# Shaping a nanobody against a DUF2188 protein

The target is a DUF2188 domain-containing protein from Actinomycetes.

Target sequence: MASDRTVYRVQPERGQWKLSRDEAKVQHFENKADAVAEGRKRARAEQPSQLVVHDHHGKIEGESTYLNDPFPPRG

Starting nanobody, numbered sequentially rather than by an antibody scheme: EVQLVESGGGLVQPGGSLRLSCAASGFTFSLNGMGWFRQAPGQEREFVAWINDDGLDTYYSDSAKGRFTISRDNAKNTVYLQMNSLKPEDTGVYFCAKLKFVAGSTLLFDSWGQGTQVTVSS

In silico complex, binder last:
Amino acid sequence: MASDRTVYRVQPERGQWKLSRDEAKVQHFENKADAVAEGRKRARAEQPSQLVVHDHHGKIEGESTYLNDPFPPRG
Amino acid sequence: EVQLVESGGGLVQPGGSLRLSCAASGFTFSLNGMGWFRQAPGQEREFVAWINDDGLDTYYSDSAKGRFTISRDNAKNTVYLQMNSLKPEDTGVYFCAKLKFVAGSTLLFDSWGQGTQVTVSS
């Protein structure tokens, strides 16, 4: 079953880096690192959540999951 | 190509310590979670520990809690497992693993190294 987690994404857009929350635009950044840092901050503040980071070509480069529970349930 | 190379295994007496290292390449290490698994002879591979991309969240199996510590150095693309108070039941091949994703409440890993042997015997 798909999770109810909030998903933040960092994606390239028009020479900049877009941070979005569940497909809604949050902010643009000139530097990827700044977009990642803000995305991680927001995702950690809104757990359970994910941060999905795309490379310059739009391919997924990394996925991080943030959970309040210190013991992720076993599958 | 994802590559994970474990090292630091060896023979140690009960009560001893070992520090395992895993050198990672072929993916953006700092944006992905990592874990350690182990496999004893005749057993299925079992989860040992997980660490999130920035190193701030960890999770341990019941057998590892209190004795093992997972850590990472994102500048060196390396994840570590510090194993203290080792017991004969900790004997096995230890694998570093890259997290694929989290589905519901399940951690899923898709890439493993070749492993490093840990042997605990008197």
């Amino acid at each position: 079953m798909a999770s109810d987690r909030t998903v933040y994404r960092v994606q390239p857009e028009r020479g900049q880096w877009k941070l979005s929350r569940d497909e809604a635009k949050v902010q643009h950044f000139e530097n990827k690192a700044d977009a990642v840092a803000e995305g991680r901050k927001r995702a950690r503040a809104e757990q359970p959540s994910q941060l999905v980071v795309h490379d310059h070509h739009g391919k997924i480069e990394g996925e991080s999951t943030y959970l309040n529970d210190p013991f992720p349930p076993r599958g | 190509e994802v590559q994970l190379v474990e090292s630091g295994g060896g023979l140690v007496q009960p009560g001893g310590s070992l520090r395992l290292s895993c050198a990672a390449s072929g993916f953006t290490f700092s944006l992905n979670g990592m874990g350690w698994f182990r496999q004893a002879p005749g057993q299925e591979r079992e989860f040992v520990a997980w660490i999130n991309d920035d190193g701030l969240d960890t999770y341990y199996s019941d057998s590892a809690k209190g004795r093992f510590t997972i850590s990472r150095d994102n500048a060196k693309n390396t994840v570590y497992l510090q194993m203290n108070s080792l017991k004969p039941e900790d004997t096995g091949v230890y694998f570093c693993a890259k997290l694929k994703f989290v589905a519901g409440s399940t951690l899923l890993f898709d890439s493993w190294g070749q492993g490093t042997q840990v042997t605990v015997s008197s």

All structures and effects on binding are computed by a model, not measured.

## Step 1

How do D53S and L107W alter the way the binder recognises the target? Binder D53 forms a salt bridge with target R40 and hydrogen bonds with target S64 and Y66, while L107 has no lasting contact.

Predicted recognition is about the same, so the starting sequence remains the working design. S53 hydrogen-bonds to target R40 and S64. W107 lies against target L67, P70 and P73 and bonds to the backbone of F71. Gains and losses may cancel, or both may be small.

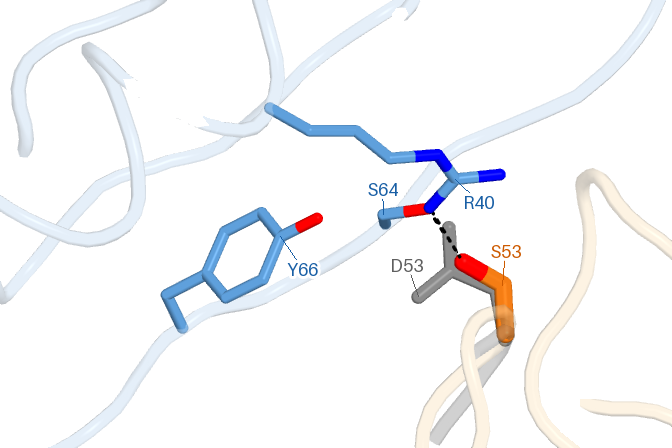
D53S near target R40, S64 and Y66, with the old side chain gray, the new one orange and target residues blue. Throughout, dashed lines are the polar contacts of just the one model drawn; a bond that most other predictions lack is treated as absent in the text.

## Step 2

What change in predicted affinity results from T28Y and T106S? Binder T28, in CDR1, touches and hydrogen-bonds to target E61. T106, in CDR3, has no steady partner.

Predicted affinity holds roughly steady, and neither substitution is kept. Y28 rests against target K32 and E61 without the hydrogen bond, and S106 stays unengaged. The ring's broader surface may make up for the lost bond.

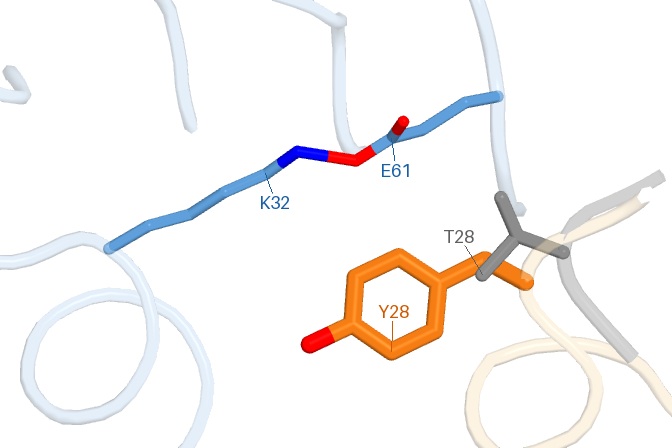
T28Y beside target K32 and E61.

## Step 3

Is it true that N32S with D54T would impair recognition? Binder N32 hydrogen-bonds to the backbone of target E61, and D54, in CDR2, forms salt bridges with R40 and R44 on the target's helix.

True, predicted recognition is impaired, and the pair is dropped. The model cannot place this binder reliably, so its contacts are unknown. Threonine lacks the charge that complements the two arginines, and serine may be too short to reach the backbone.

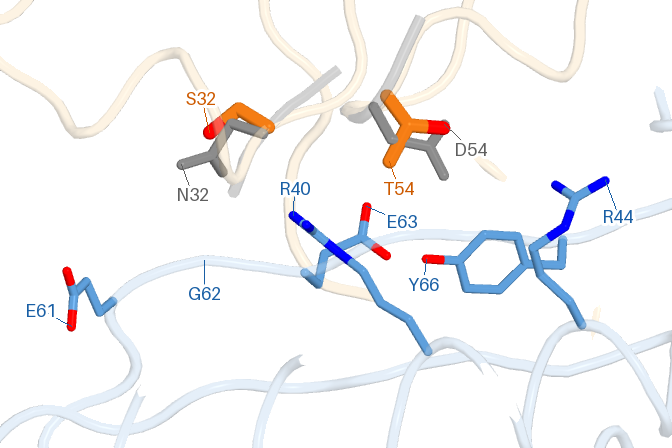
D54T and N32S with target R40, R44 and E61.

## Step 4

Do T28H and D57Y tend to improve or spoil binding? Binder T28 hydrogen-bonds to target E61, and D57, in CDR2, pairs its charge with target R44.

They spoil predicted binding, and the working design stands. No dependable arrangement of the complex emerges. Removing another acid from beside the target's arginines is a plausible cause, although the histidine may contribute.

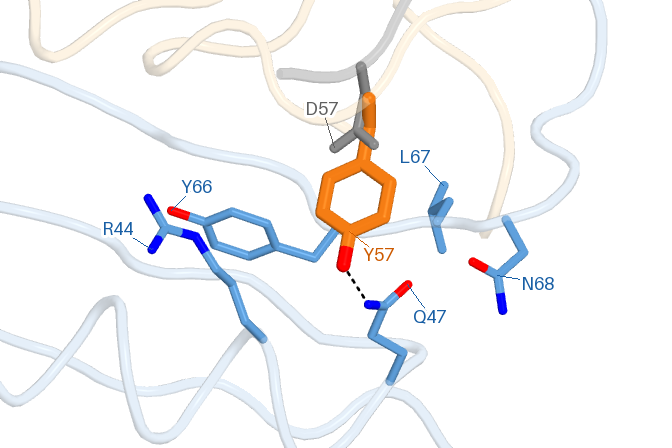
D57Y near target R44, Q47 and Y66.

## Step 5

Do T28K and Y59W cost us anything in binding? Binder T28 engages target E61, while Y59, in CDR2, lies against F71 and P72 in a target loop.

Yes, predicted binding weakens, and both are discarded. Lysine might seem a natural partner for a glutamate, and tryptophan for a proline-rich loop, but the modelled complex is too uncertain to show where the difficulty lies.

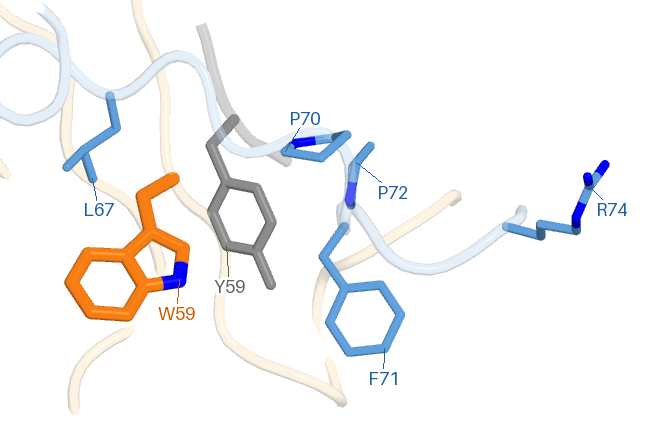
Y59W with target P70, F71 and P72.

## Step 6

How do L31K and S105T alter recognition? Binder L31, in CDR1, nestles against V53 and E61 on the target's strands, and its backbone bonds to target E63 and S64. S105, in CDR3, has no stable contact.

Predicted recognition worsens, so neither is kept. The binder's position is unresolved. Lysine may be a poor replacement because it brings a charge to a partly nonpolar site, though its effect is not separated from the threonine's.

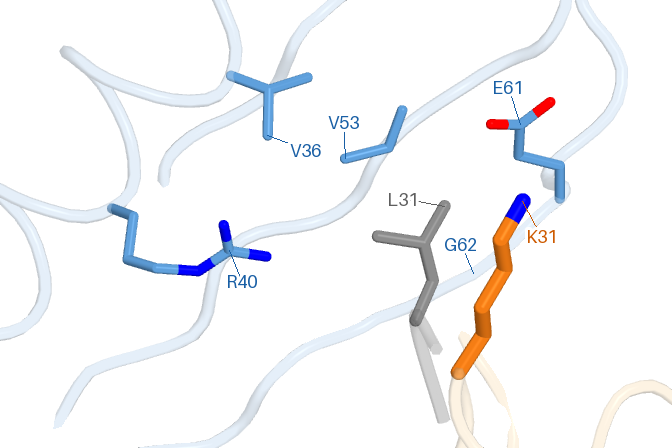
L31K among target V36, R40, V53 and E61.

## Step 7

What happens to predicted affinity with D53S and L99R? Binder D53 engages target R40, S64 and Y66, whereas L99, in CDR3, makes no consistent contact.

Predicted affinity rises sharply, and both substitutions enter the working design. R99 lies along target E63, forms a salt bridge with it and hydrogen-bonds to target T65. S53 bonds to target R40 and S64. The backbone of binder G33 gains a bond to E63, while binder W50 and N52 settle against T65 and S64 respectively.

A long, positive side chain reaching an acidic strand is the likelier explanation, since D53S brings no net gain in step 1. Neither substitution is tested alone, however.

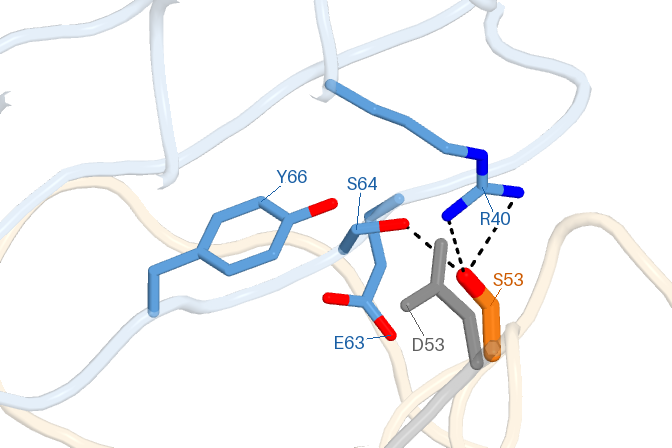
D53S with target R40, E63, S64 and Y66.

## Step 8

Would L31N with S53D impair recognition? Binder L31 touches target V53 and E61 and pairs backbone to backbone with target E63. S53 bonds to target R40 and S64.

Yes, predicted recognition is badly impaired, and the pair is rejected. D53 regains its salt bridge and N31 bonds to the backbone of E61, but the binder shifts, and its T28 and N32 lose their bonds to E61. As in step 6, a polar residue may fail to replace leucine's nonpolar anchoring.

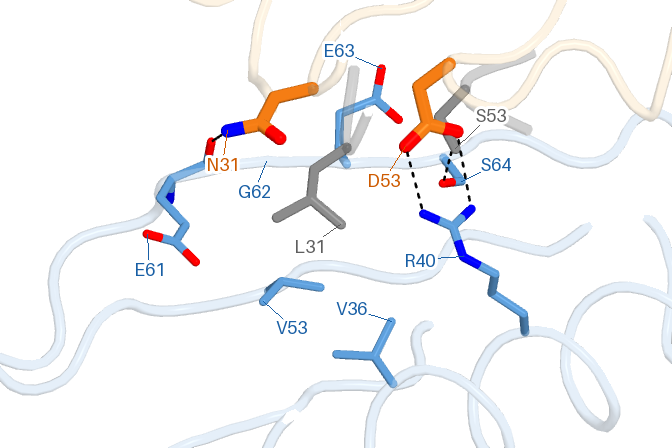
L31N and S53D near target R40, V53, E61 and S64.

## Step 9

Are S30D and L56I likely to improve or spoil binding? The backbone of binder S30, in CDR1, bonds to target R40, and L56, in CDR2, leans on target R44.

They spoil predicted binding severely and are set aside. D30 keeps the backbone bond but adds no salt bridge. I56 only grazes R44, and binder D57 loses its salt bridge to that arginine. Isoleucine's earlier branching may fit poorly here, or the extra acid may disturb an already acidic binder surface.

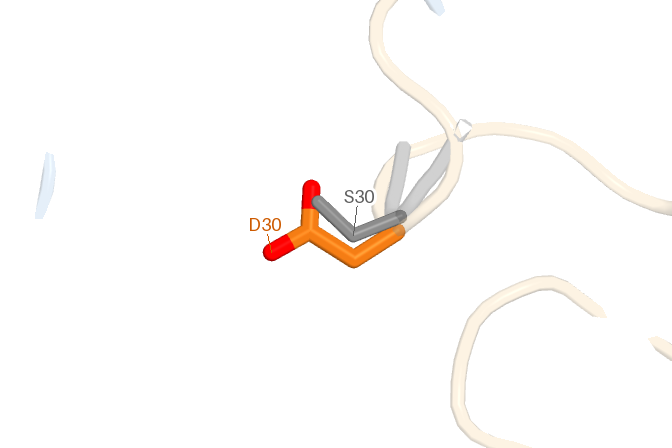
S30D, with no target residue close enough to be drawn.

## Step 10

Is there a cost in binding from L56I with G104Q? Binder L56 rests on target R44, and G104, in CDR3, bonds through its backbone to target R5.

Yes, much predicted binding is lost, and the working design stays. Both new residues preserve those contacts, so the local picture explains little. Elsewhere, binder F37 and N52 lose their packing against target G75 and S64 respectively. Sharing L56I with step 9 makes that substitution a suspect, without proving it responsible.

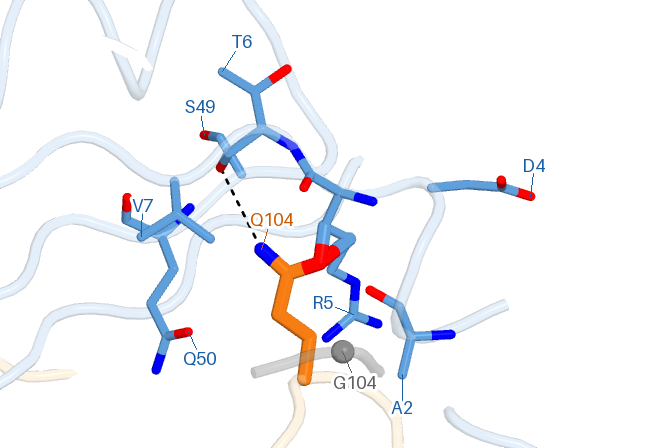
G104Q near target R5, V7 and Q50.

## Step 11

How do R99Y and S105H change recognition? Binder R99 holds target E63 and T65, while S105 only brushes target R5 and F71.

Predicted recognition worsens greatly, and neither is adopted. Y99 still bonds to T65, and H105 gains packing and a backbone bond with F71. Yet the binder moves, and E63 loses both the salt bridge and its bond to binder G33. The new contacts apparently cannot make up for those at E63.

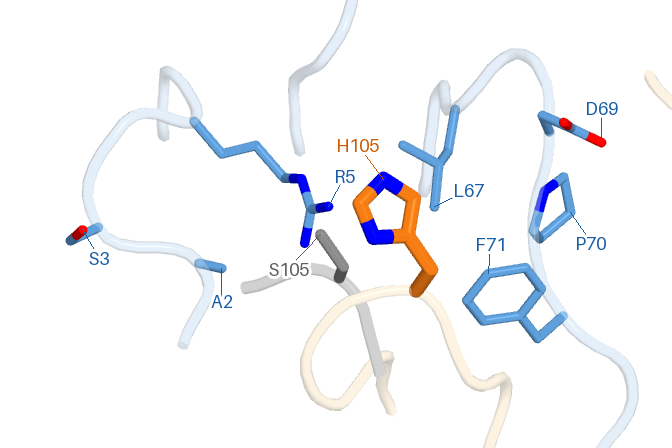
S105H with target R5, P70 and F71.

## Step 12

How does predicted affinity respond to G33Y and Y59F? The backbone of binder G33, in CDR1, bonds to target E63, and Y59 now lies against target P70, F71 and P73.

Predicted affinity falls steeply, so the pair is dropped. There is no trustworthy structure to inspect. Y59F removes only a hydroxyl, whereas G33Y adds a whole ring where the backbone approaches the target, making crowding at position 33 a reasonable guess.

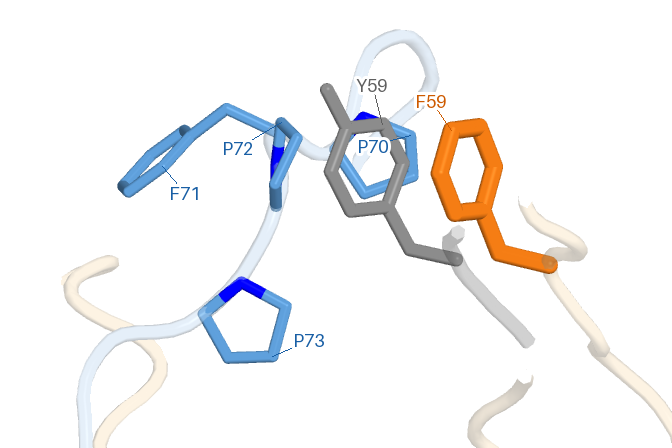
Y59F beside target P70, F71, P72 and P73.

## Step 13

Is it true that S105P and L108I would impair recognition? Both sit in the binder's CDR3, where S105 makes glancing contact with target R5 and F71, and L108 with target R74.

Not true; predicted recognition improves, and both join the working design. P105 scarcely meets R5, I108 has no steady partner, and binder W50 gains packing against target L67. The direct contacts do not explain the gain. Proline restricts backbone motion and may hold the loop in a useful shape, though I108 could also matter.

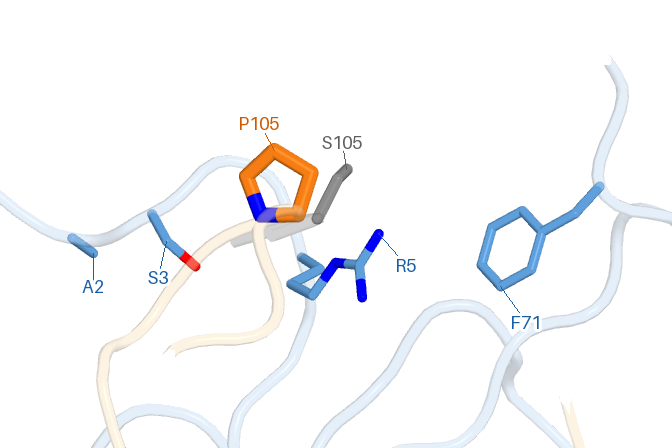
S105P near target S3, R5 and F71.

## Step 14

Would S53Q and G104W tend to improve binding or spoil it? Binder S53 bonds to target R40 and S64, and the backbone of G104 now bonds to target Q50.

They spoil predicted binding by a wide margin and are not kept. Q53 bonds to target S64 and Y66, and W104 spreads across target D4, R5, P48, Q50, T65 and L67. However, the backbone bond to Q50 disappears, as does the bond from binder G33 to target E63, and binder W50 and N52 lose some packing. The added bulk may pry the central interface apart.

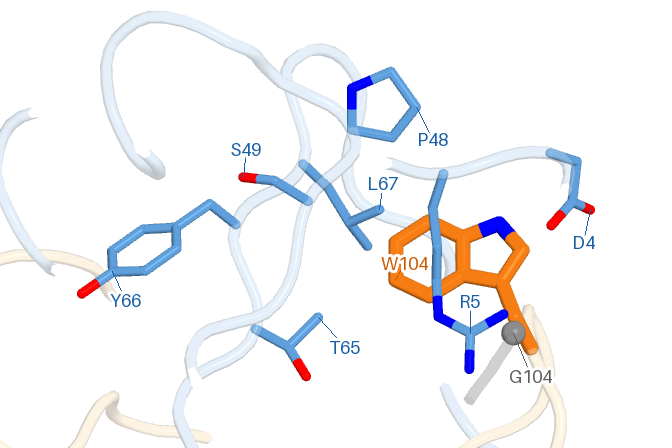
G104W among target D4, R5, P48, T65 and L67.

## Step 15

Do R99L and A103S cost any binding? Binder R99 engages target E63 and T65, while A103, also in CDR3, lightly touches target S3 and Q50.

Yes, the predicted loss is large, and the working design is retained. L99 hardly reaches E63, and S103 has no lasting contact. Binder G33 loses its bond to E63, and binder W50 leaves target T65 and L67. This undoes much of step 7 with S53 still present, strengthening the inference that arginine supports the surrounding contacts.

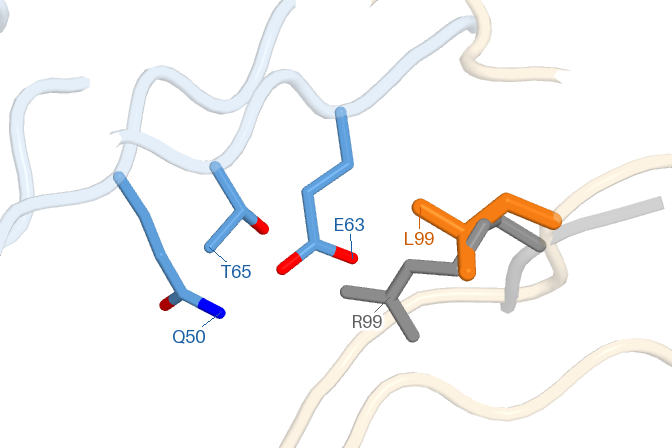
R99L with target Q50, E63 and T65.

## Step 16

How is recognition altered by T28R and G33N? Binder T28 bonds to target E61, and the backbone of G33 to target E63.

Predicted recognition becomes far worse, and both are discarded. The model finds no convincing placement for the binder. Together with step 12, this suggests little room for a side chain at position 33, although arginine at 28 may share the blame.

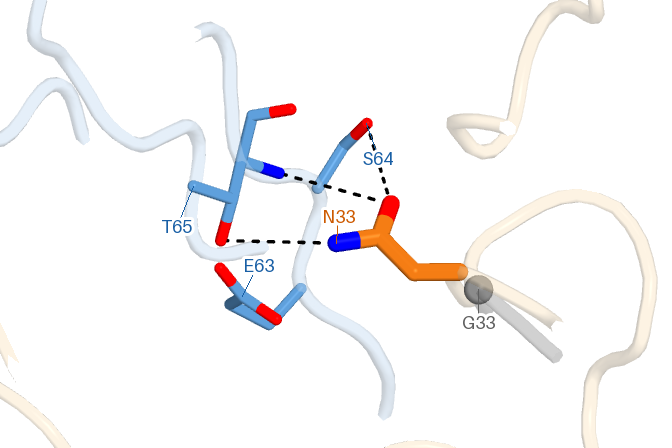
G33N beside target E63, S64 and T65.

## Step 17

What do Y59R and F101Y do to predicted affinity? Binder Y59 now only skims target F71, P72 and P73. F101, in CDR3, sits against target Q50, V52, I60 and E63.

Predicted affinity falls a long way, so neither is carried forward. R59 touches target L67. Y101 keeps the ring's contacts and adds a hydrogen bond to target R9, but binder G104 loses its bond to Q50. The hydroxyl may nudge CDR3 out of place, or the new charge at 59 may be unfavorable; the contacts do not settle which.

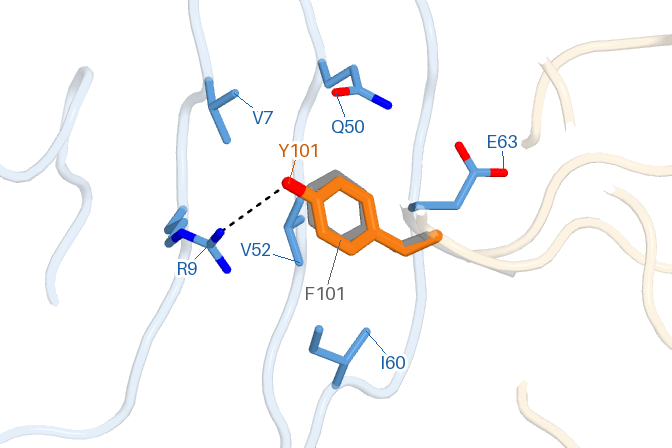
F101Y among target R9, Q50, V52, I60 and E63.

## Step 18

Would G33E and R99F impair recognition? Binder G33 and R99 both engage target E63, and R99 also bonds to target T65.

Yes, predicted recognition is heavily impaired, and the pair is rejected. E33 touches target S64 and bonds to T65, but F99 finds no stable partner. The binder shifts, and its W50 and N52 lose packing. Removing a positive charge while adding a negative one probably leaves this surface poorly matched to E63.

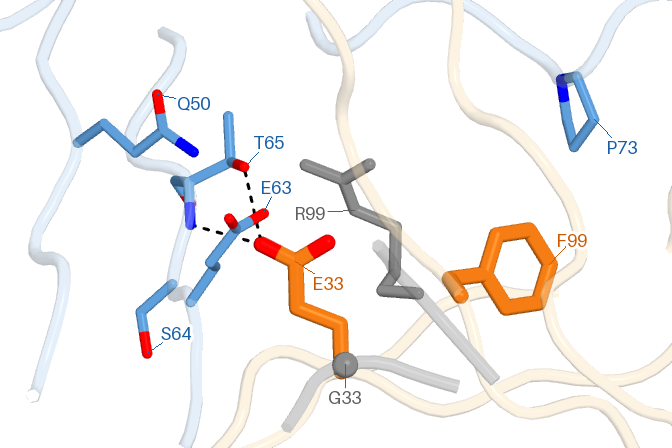
G33E and R99F with target E63, S64 and T65.

## What the target wants

The best design comes from step 13 and carries D53S, L99R, S105P and L108I. Its predicted binding is far better than the starting nanobody's, and its interface is modelled with confidence.

Final sequence: EVQLVESGGGLVQPGGSLRLSCAASGFTFSLNGMGWFRQAPGQEREFVAWINSDGLDTYYSDSAKGRFTISRDNAKNTVYLQMNSLKPEDTGVYFCAKRKFVAGPTLIFDSWGQGTQVTVSS

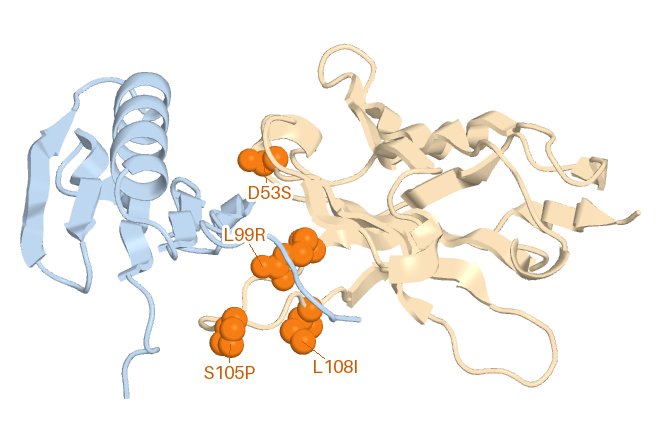
The final complex, with the target pale blue, the binder pale orange and side chains that differ from the start as orange spheres.

Because substitutions come in pairs, preferences at single positions are inferences. The predictions favor a close fit along the target strand from E61 to T65. On the binder, that means arginine at 99 to complement target E63, glycine at 33 to let the backbone approach, and nonpolar leucine at 31 against target V53. Binder T28, N32 and N52 add hydrogen bonds, while W50 and L107 cover target T65.

Opposite target R40 and R44, the predictions favor acids at binder positions 54 and 57, leucine at 56 and a small hydrogen-bonding serine at 53. In CDR3, they favor phenylalanine at 101 against target V52 and I60, glycine at 104 with its backbone bond to target Q50, and proline at 105 together with isoleucine at 108.

They disfavor designs that add bulk at binder positions 33 or 104, make 31 polar, or remove the charges at 54, 57 or 99. Extra contacts bring no predicted benefit in the variants that also loosen the hold on the target's central strand.